Substitutions in a nanobody against a UPF0235 protein

The starting design is a 120-residue nanobody that sits with its CDR2 against the strands and a helix of its target, the UPF0235 protein UZ18_ATM001000676 from Armatimonadota, while its framework meets a short target loop. All structures and binding effects described here come from computation, and none has been measured.

Target sequence: MKCEFDVKVVPKSSANKMEATEAGIKVWVTAPPVDGQANRAVVRLVADRLGVAPSRVEIVRGHVWKTKTLAVEGLSLEQAISALQGSSEREKGK

Starting nanobody: QVQLVESGGALVQPGGSLRLSCAASGRTSSINAYRWYRQAPGKEREWVAYIQIRNGLTLYEDSVKGRFTISRDDARNTVYLQMNSLKPEDTAVYYCAADDLYGGSDIDYWGQGTQVTVSS

The predicted pose of the binder on its target:
């Protein structure tokens, strides 16, 4: 299984977080947008949030842009969306 | 330039279903994502659903999850909102909205709205 989706990245933030919003999926990282630091922080944060190893997350488009395309091995798109919107509270309803 | 035109709004009974359409015309190839919003009389406009065109990512507001489904037909440049198990509180004007890959804001285009009324 593998999926791709876009995220909007906000570097130099006060906290690291990932949220599903009305504007799509947003990722805030404290790391600055220099020498690939923000990109590496994005990969680690996304992997942690989705419960996969960092090696399974890759930025495949948009390395220098605010909008990045992520590829994630080991999840379908539906599973990734469920993890982002269907946090622990939705799992209770199954 | 992009124009968005909603259709399909109607009067329906509680528990009923309705499908809204959002037809896009103009330079639609630059659209990044579509959204549905709704606004009940005297209330703020609220987000309902989102679909990103390139990868099919869908997101929903909590109160409509499991009842509403956003989908698309790329051949017709049309986005749909399938609304099931409708409740009186779903009564609102429904708006289609979209953002452009090259635009400077979260929403670049708005439709004019279509009225949905859920009443016995």
């Amino acid at each position: 299984m593998k999926c791709e989706f876009d995220v909007k990245v906000v570097p130099k933030s006060s906290a690291n977080k990932m949220e599903a919003t009305e504007a799509g999926i947003k990722v805030w990282v404290t790391a600055p947008p220099v020498d690939g630091q923000a990109n590496r922080a994005v990969v680690r944060l996304v992997a942690d949030r989705l419960g996969v190893a960092p090696s399974r997350v890759e930025i495949v488009r948009g390395h220098v842009w605010k909008t990045k395309t992520l590829a994630v091995e080991g999840l379908s798109l539906e599973q990734a969306i469920s993890a982002l919107q269907g946090s622990s509270e939705r799992e209770k309803g199954k | 330039q992009v124009q968005l035109v909603e259709s399909g709004g109607a009067l329906v009974q509680p528990g009923g279903s309705l499908r809204l359409s959002c037809a896009a015309s103009g330079r639609t190839s630059s659209i990044n994502a579509y959204r549905w919003y709704r606004q009940a009389p005297g209330k703020e406009r609220e987000w309902v659903a989102y679909i990103q065109i390139r990868n099919g990512l869908t997101l929903y507001e909590d109160s409509v999850k499991g009842r509403f489904t956003i989908s698309r037909d790329d051949a017709r440049n049309t986005v749909y909102l399938q609304m099931n198990s409708l409740k009186p509180e779903d009564t609102a004007v429904y708006y289609c909205a979209a953002d452009d890959l090259y635009g400077g804001s979260d929403i670049d285009y708005w439709g004019q709205g279509t009225q949905v009324t859920v009443s016995s």

Numbering runs sequentially along each chain and follows no antibody scheme. In CDR2, Gln52, Arg54 and Asn55 face the target strand carrying Glu4, Phe5 and Asp6. Binder Leu57 rests on the target's hydrophobic Phe5, Ile25 and Ile81, while Leu59, Tyr60 and Lys65 gather around target Gln85. Binder Arg35, Tyr37 and Trp47 surround Glu22 in the target loop, and Asp106 of CDR3 pairs with target Lys8. Each mutant is made from and compared with the reference, the best design so far, which is initially the starting nanobody.

With Gln52→Phe in place, the binder is predicted to underperform the reference. Gln52 lies against target Asp6, and the phenylalanine mutant cannot be placed on the target with confidence. A plausible reason is that a carboxylate is better served by a polar amide than by a bulky, nonpolar ring.

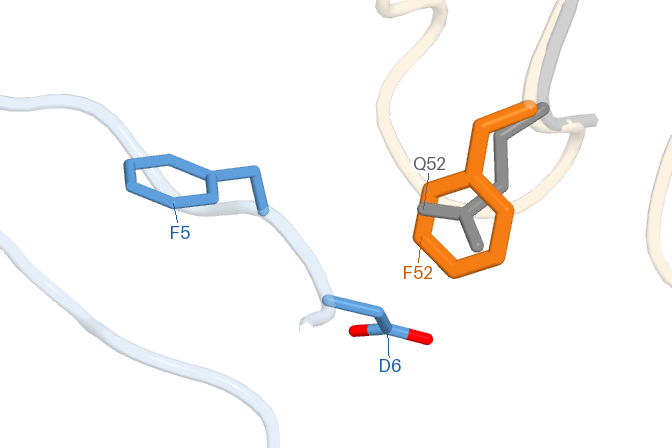
Gln52→Phe is laid onto the reference pose near target Phe5 and Asp6, with the old side chain gray, the new one orange and target residues blue. Throughout, dashed lines are the polar contacts of just the one model drawn; some don't hold up in repeat predictions, and the text doesn't count them.

If Gly56→Asn is built into CDR2, the target is expected to find the binder an essentially unchanged partner. Glycine only grazes target Leu77, and asparagine makes no consistent contact. The salt bridge from binder Asp106 to target Lys8 is lost without evident cost, and the reference stays.

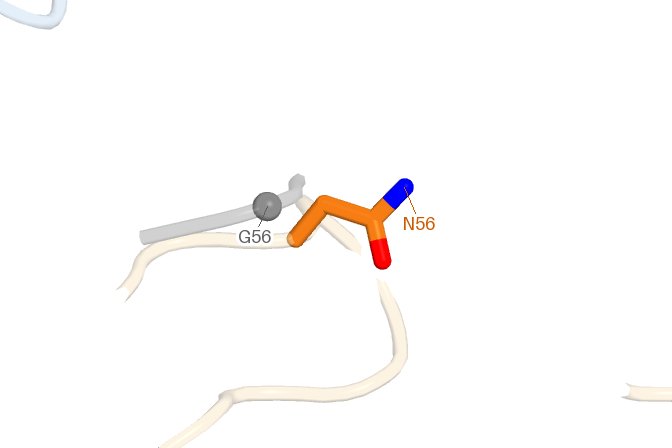
Gly56→Asn is shown with no target residue close enough to draw.

For the Leu59→Gln mutant, the computed result is a loss of binding relative to the reference. Leucine fits against target Ala20, Gly24 and Gln85, whereas glutamine yields no reliable complex. Alanine and glycine offer no polar side chains, so an amide here may give up water for little in return.

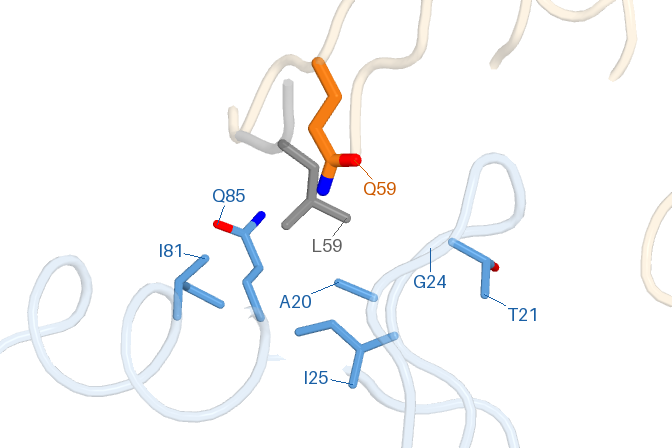
Leu59→Gln is shown among target Ala20, Thr21, Gly24, Ile25, Ile81 and Gln85.

The modelled interaction of the Thr58→Lys mutant keeps about the strength of the reference. This CDR2 threonine brushes Ile81 and Gln85 on the target helix, and lysine brushes only Ile81. Such a marginal position seems able to take a long, charged side chain without benefiting, and Thr58 is retained.

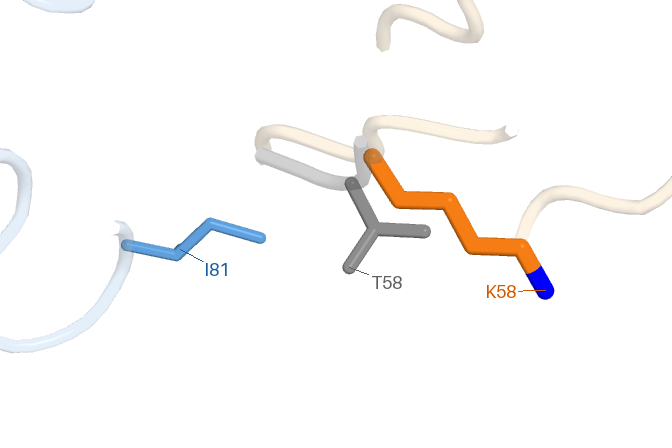
Thr58→Lys is shown beside target Ile81.

Next is the Arg54→His mutant, whose predicted binding is on par with that of the reference. Arginine forms a salt bridge with target Asp6 and leans on Thr69 with a hydrogen bond, but it also approaches the like charge of target Arg61. Histidine exchanges all this for a hydrogen bond to Arg61. Elsewhere, binder Arg35 is no longer close to target Lys8 and bonds to the target's Ala23 backbone, while the backbone of binder Ser105 bonds to Lys8. Gains and losses may cancel, and Arg54 stays.

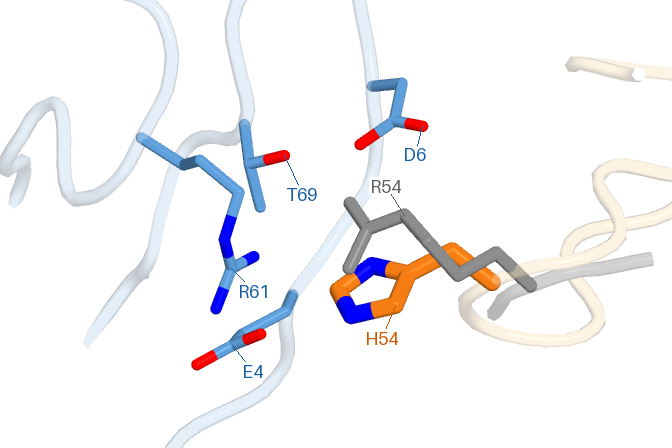
Arg54→His is shown with target Glu4, Asp6, Arg61 and Thr69.

With Arg35→Asn in CDR1, the binder is predicted to fall short of the reference. Although near the positive target Lys8, arginine donates a hydrogen bond to the backbone of target Glu22. The mutant has no dependable binding geometry, perhaps because asparagine is too short to reach that backbone.

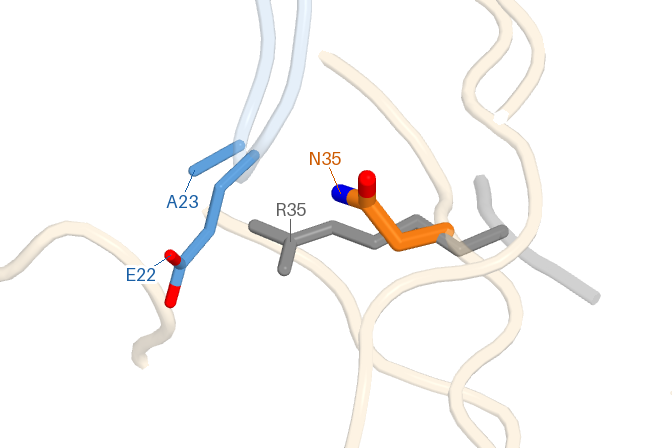
Arg35→Asn is shown next to target Glu22 and Ala23.

If Arg54→Tyr is introduced, the target is expected to find the binder a looser partner. No trustworthy complex emerges to show what replaces arginine's contacts with target Asp6 and Thr69. Lost charge alone is an unlikely explanation, since the usually neutral histidine is tolerated, but tyrosine's larger ring may fit this polar spot poorly.

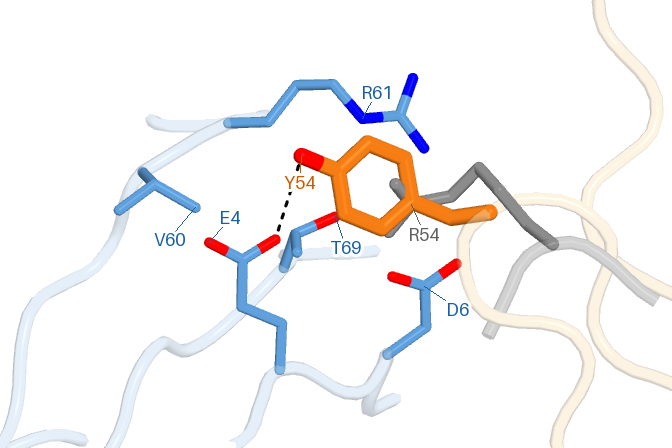
Arg54→Tyr is shown with target Glu4, Asp6, Val60, Arg61 and Thr69.

For the Leu59→Ser mutant, the prediction is a loss of binding against the reference, and its placement on the target is uncertain. Serine is probably too small and polar to cover target Ala20, Gly24 and Gln85 as leucine does. Together with glutamine, it suggests that this position needs nonpolar surface.

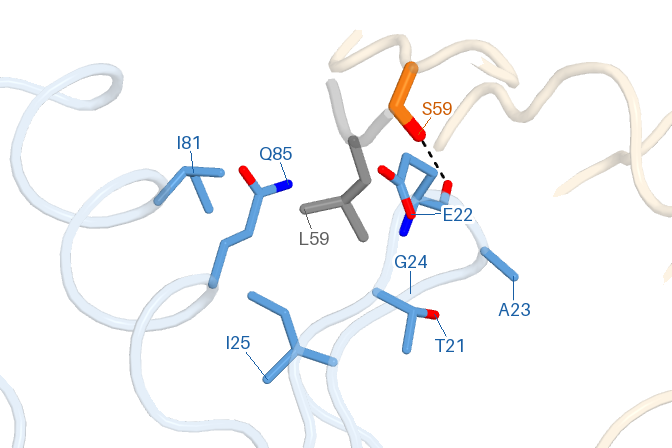
Leu59→Ser is shown with target residues Thr21 through Ile25, Ile81 and Gln85.

The modelled interaction of the Arg54→Met mutant loses strength against the reference. Methionine keeps much of arginine's length and flexibility but cannot reproduce its polar bonds to target Asp6 and Thr69. A long chain alone therefore seems insufficient, though there is no reliable structure to check this against.

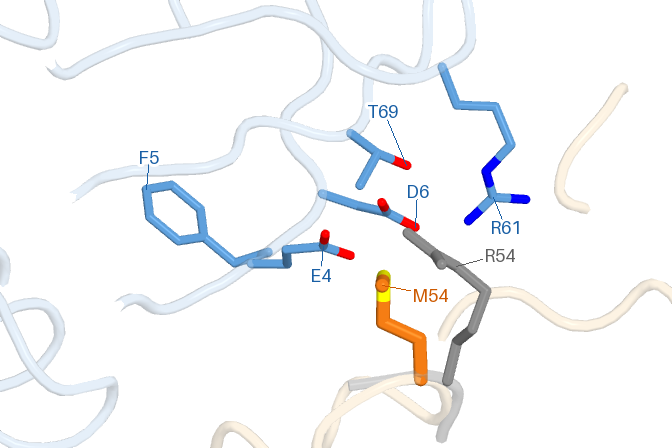
Arg54→Met is shown with target Glu4, Phe5, Asp6, Arg61 and Thr69.

Next is the Asn55→His mutant, whose predicted binding is stronger than that of the reference. Asparagine lies against target Glu4 and Phe5. Histidine keeps both contacts and extends to Asp6, with which it forms a hydrogen bond, so its ring may help by covering more of the strand while remaining polar. The backbone of binder Ser105 also bonds to target Lys8, which loses both its salt bridge with Asp106 and its closeness to Arg35, and binder Arg54 stops leaning on target Thr69. This mutant becomes the reference.

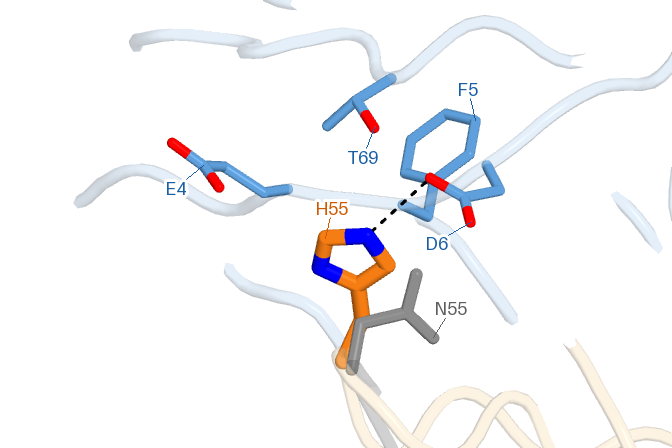
Asn55→His is shown with target Glu4, Phe5, Asp6 and Thr69.

With Asn32→Arg added in CDR1, the binder is predicted to outbind the reference. Asparagine scarcely reaches target Asp6 and Thr67, whereas the longer arginine forms a hydrogen bond with Thr67. That reach apparently outweighs bringing a positive charge near target Lys8. Elsewhere, binder Lys65 settles against target Gln85, and binder Asp106 loses a salt bridge with target Lys26. Arg32 is carried forward alongside His55.

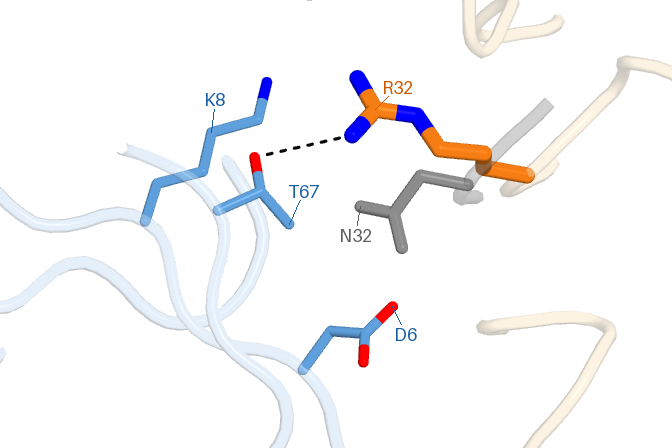
Asn32→Arg is shown with target Asp6, Lys8 and Thr67.

If Asp99→Glu is built into CDR3, the target is expected to find the binder a tighter partner. Both acids form a salt bridge with target Lys8, so the contacts do not explain the difference. Glutamate's extra methylene may simply let the charges meet with less strain. Glu99 joins Arg32 and His55 in the reference.

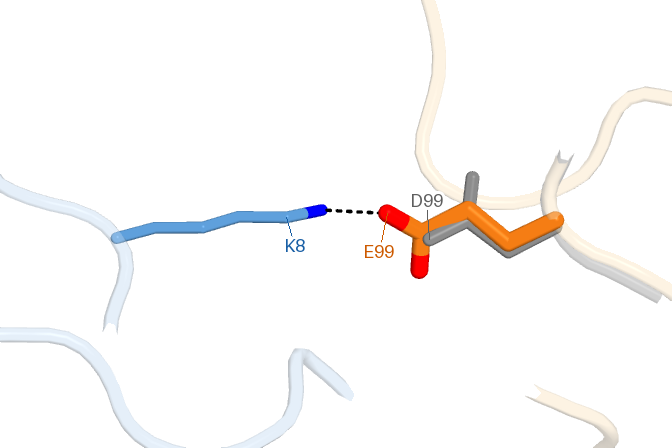
Asp99→Glu is shown beside target Lys8.

For the Leu59→Trp mutant, the computed result is a large loss of binding relative to the reference, with no convincing bound arrangement. Tryptophan is hydrophobic, but its double ring probably overfills the space that leucine occupies against target Ala20, Gly24 and Gln85. Size appears to matter here as well as polarity.

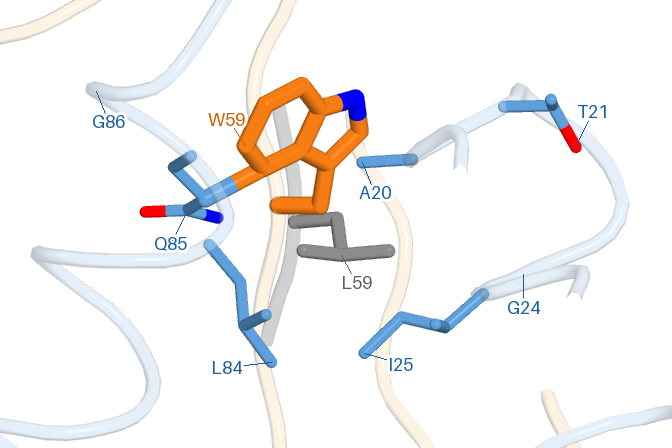
Leu59→Trp is shown among target Ala20, Thr21, Gly24, Ile25, Leu84, Gln85 and Gly86.

The modelled interaction of the Arg54→Asp mutant loses strength against the reference. In the current reference, Arg54 is notable only for lying near the like charge of target Arg61, so reversing its charge might look helpful. Yet the short aspartate finds no lasting partner and may be unwelcome near the target's acidic Glu4 and Asp6. Packing also shifts: binder Arg35 and Asp106 gain target Ala23 and Leu59 gains target Ile25, while Arg32 loses target Thr67 and Trp47 loses target Thr21.

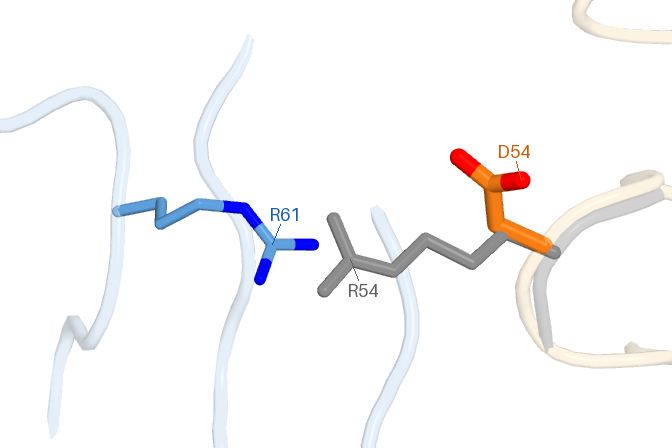
Arg54→Asp is shown beside target Arg61.

With Thr28→Ile in CDR1, the binder is predicted to underperform the reference. Neither side chain touches the target consistently, but binder Tyr37 loses both its hydrogen bond and its packing with target Glu22. The effect may be indirect, and the local contacts do not reveal how it arises.

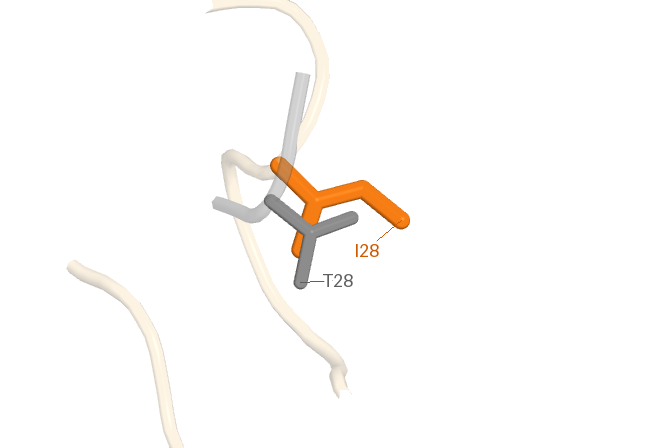
Thr28→Ile is shown with no target residue near enough to draw.

If Arg35→Lys is introduced, the target is expected to find the binder much the same partner. Lysine keeps the hydrogen bond to the backbone of target Glu22 without closely approaching target Lys8, and binder Tyr50 and Asp106 gain contact with target Ala23. Set beside asparagine, this suggests that a long, positive hydrogen-bond donor is what matters. The reference keeps Arg35.

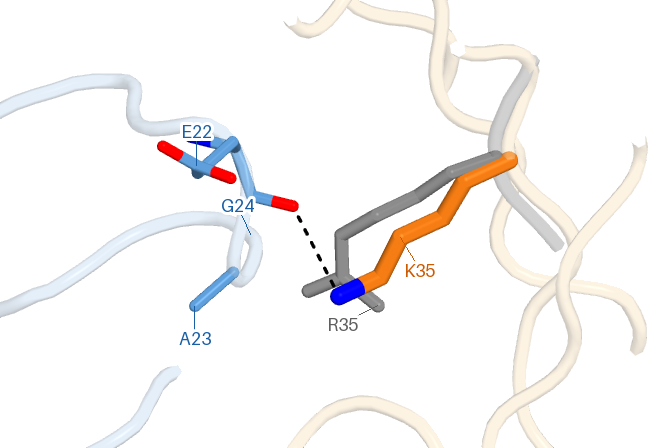
Arg35→Lys is shown with target Glu22, Ala23 and Gly24.

The best design of the series is Asn32→Arg/Asn55→His/Asp99→Glu. Its interface is modelled with confidence, and its predicted binding is far better than that of the starting nanobody.

Final nanobody: QVQLVESGGALVQPGGSLRLSCAASGRTSSIRAYRWYRQAPGKEREWVAYIQIRHGLTLYEDSVKGRFTISRDDARNTVYLQMNSLKPEDTAVYYCAAEDLYGGSDIDYWGQGTQVTVSS

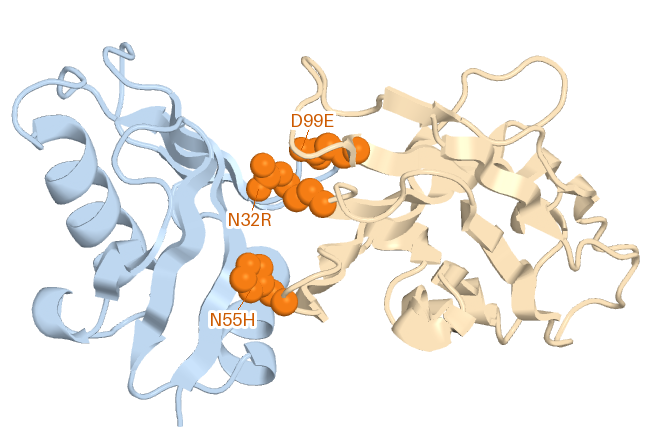
The whole final complex is shown with the target pale blue, the binder pale orange and the side chains of Arg32, His55 and Glu99 as orange spheres.

Against this target, the predictions favor a closely fitted hydrophobic patch flanked by polar side chains with enough reach. Binder Leu57 covers target Phe5, Ile25, Leu77 and Ile81, and Leu59 covers target Ala20, Gly24 and Gln85. Target Asp6 takes hydrogen bonds from His55 and, through its backbone, from Gln52, and in the final complex it forms a salt bridge with Arg32. Target Lys8 pairs with binder Asp106 and an acid at position 99, preferably glutamate. The backbone of target Glu22 suits a long donor at binder position 35, either arginine or lysine. Binder Tyr37, Trp47 and Tyr50 line the same target loop, and Tyr60 and Lys65 hold target Gln85, although these residues, like Leu57, are not varied here.

The predictions disfavor polar or oversized replacements for binder Leu59, phenylalanine at 52, the short asparagine at 35 and isoleucine at 28. At position 54 they accept arginine or histidine but not tyrosine, methionine or aspartate. The substitutions at the marginal positions 56 and 58 make little difference, and the predicted gains all come from longer polar side chains facing the target's strands around Asp6, Lys8 and Thr67.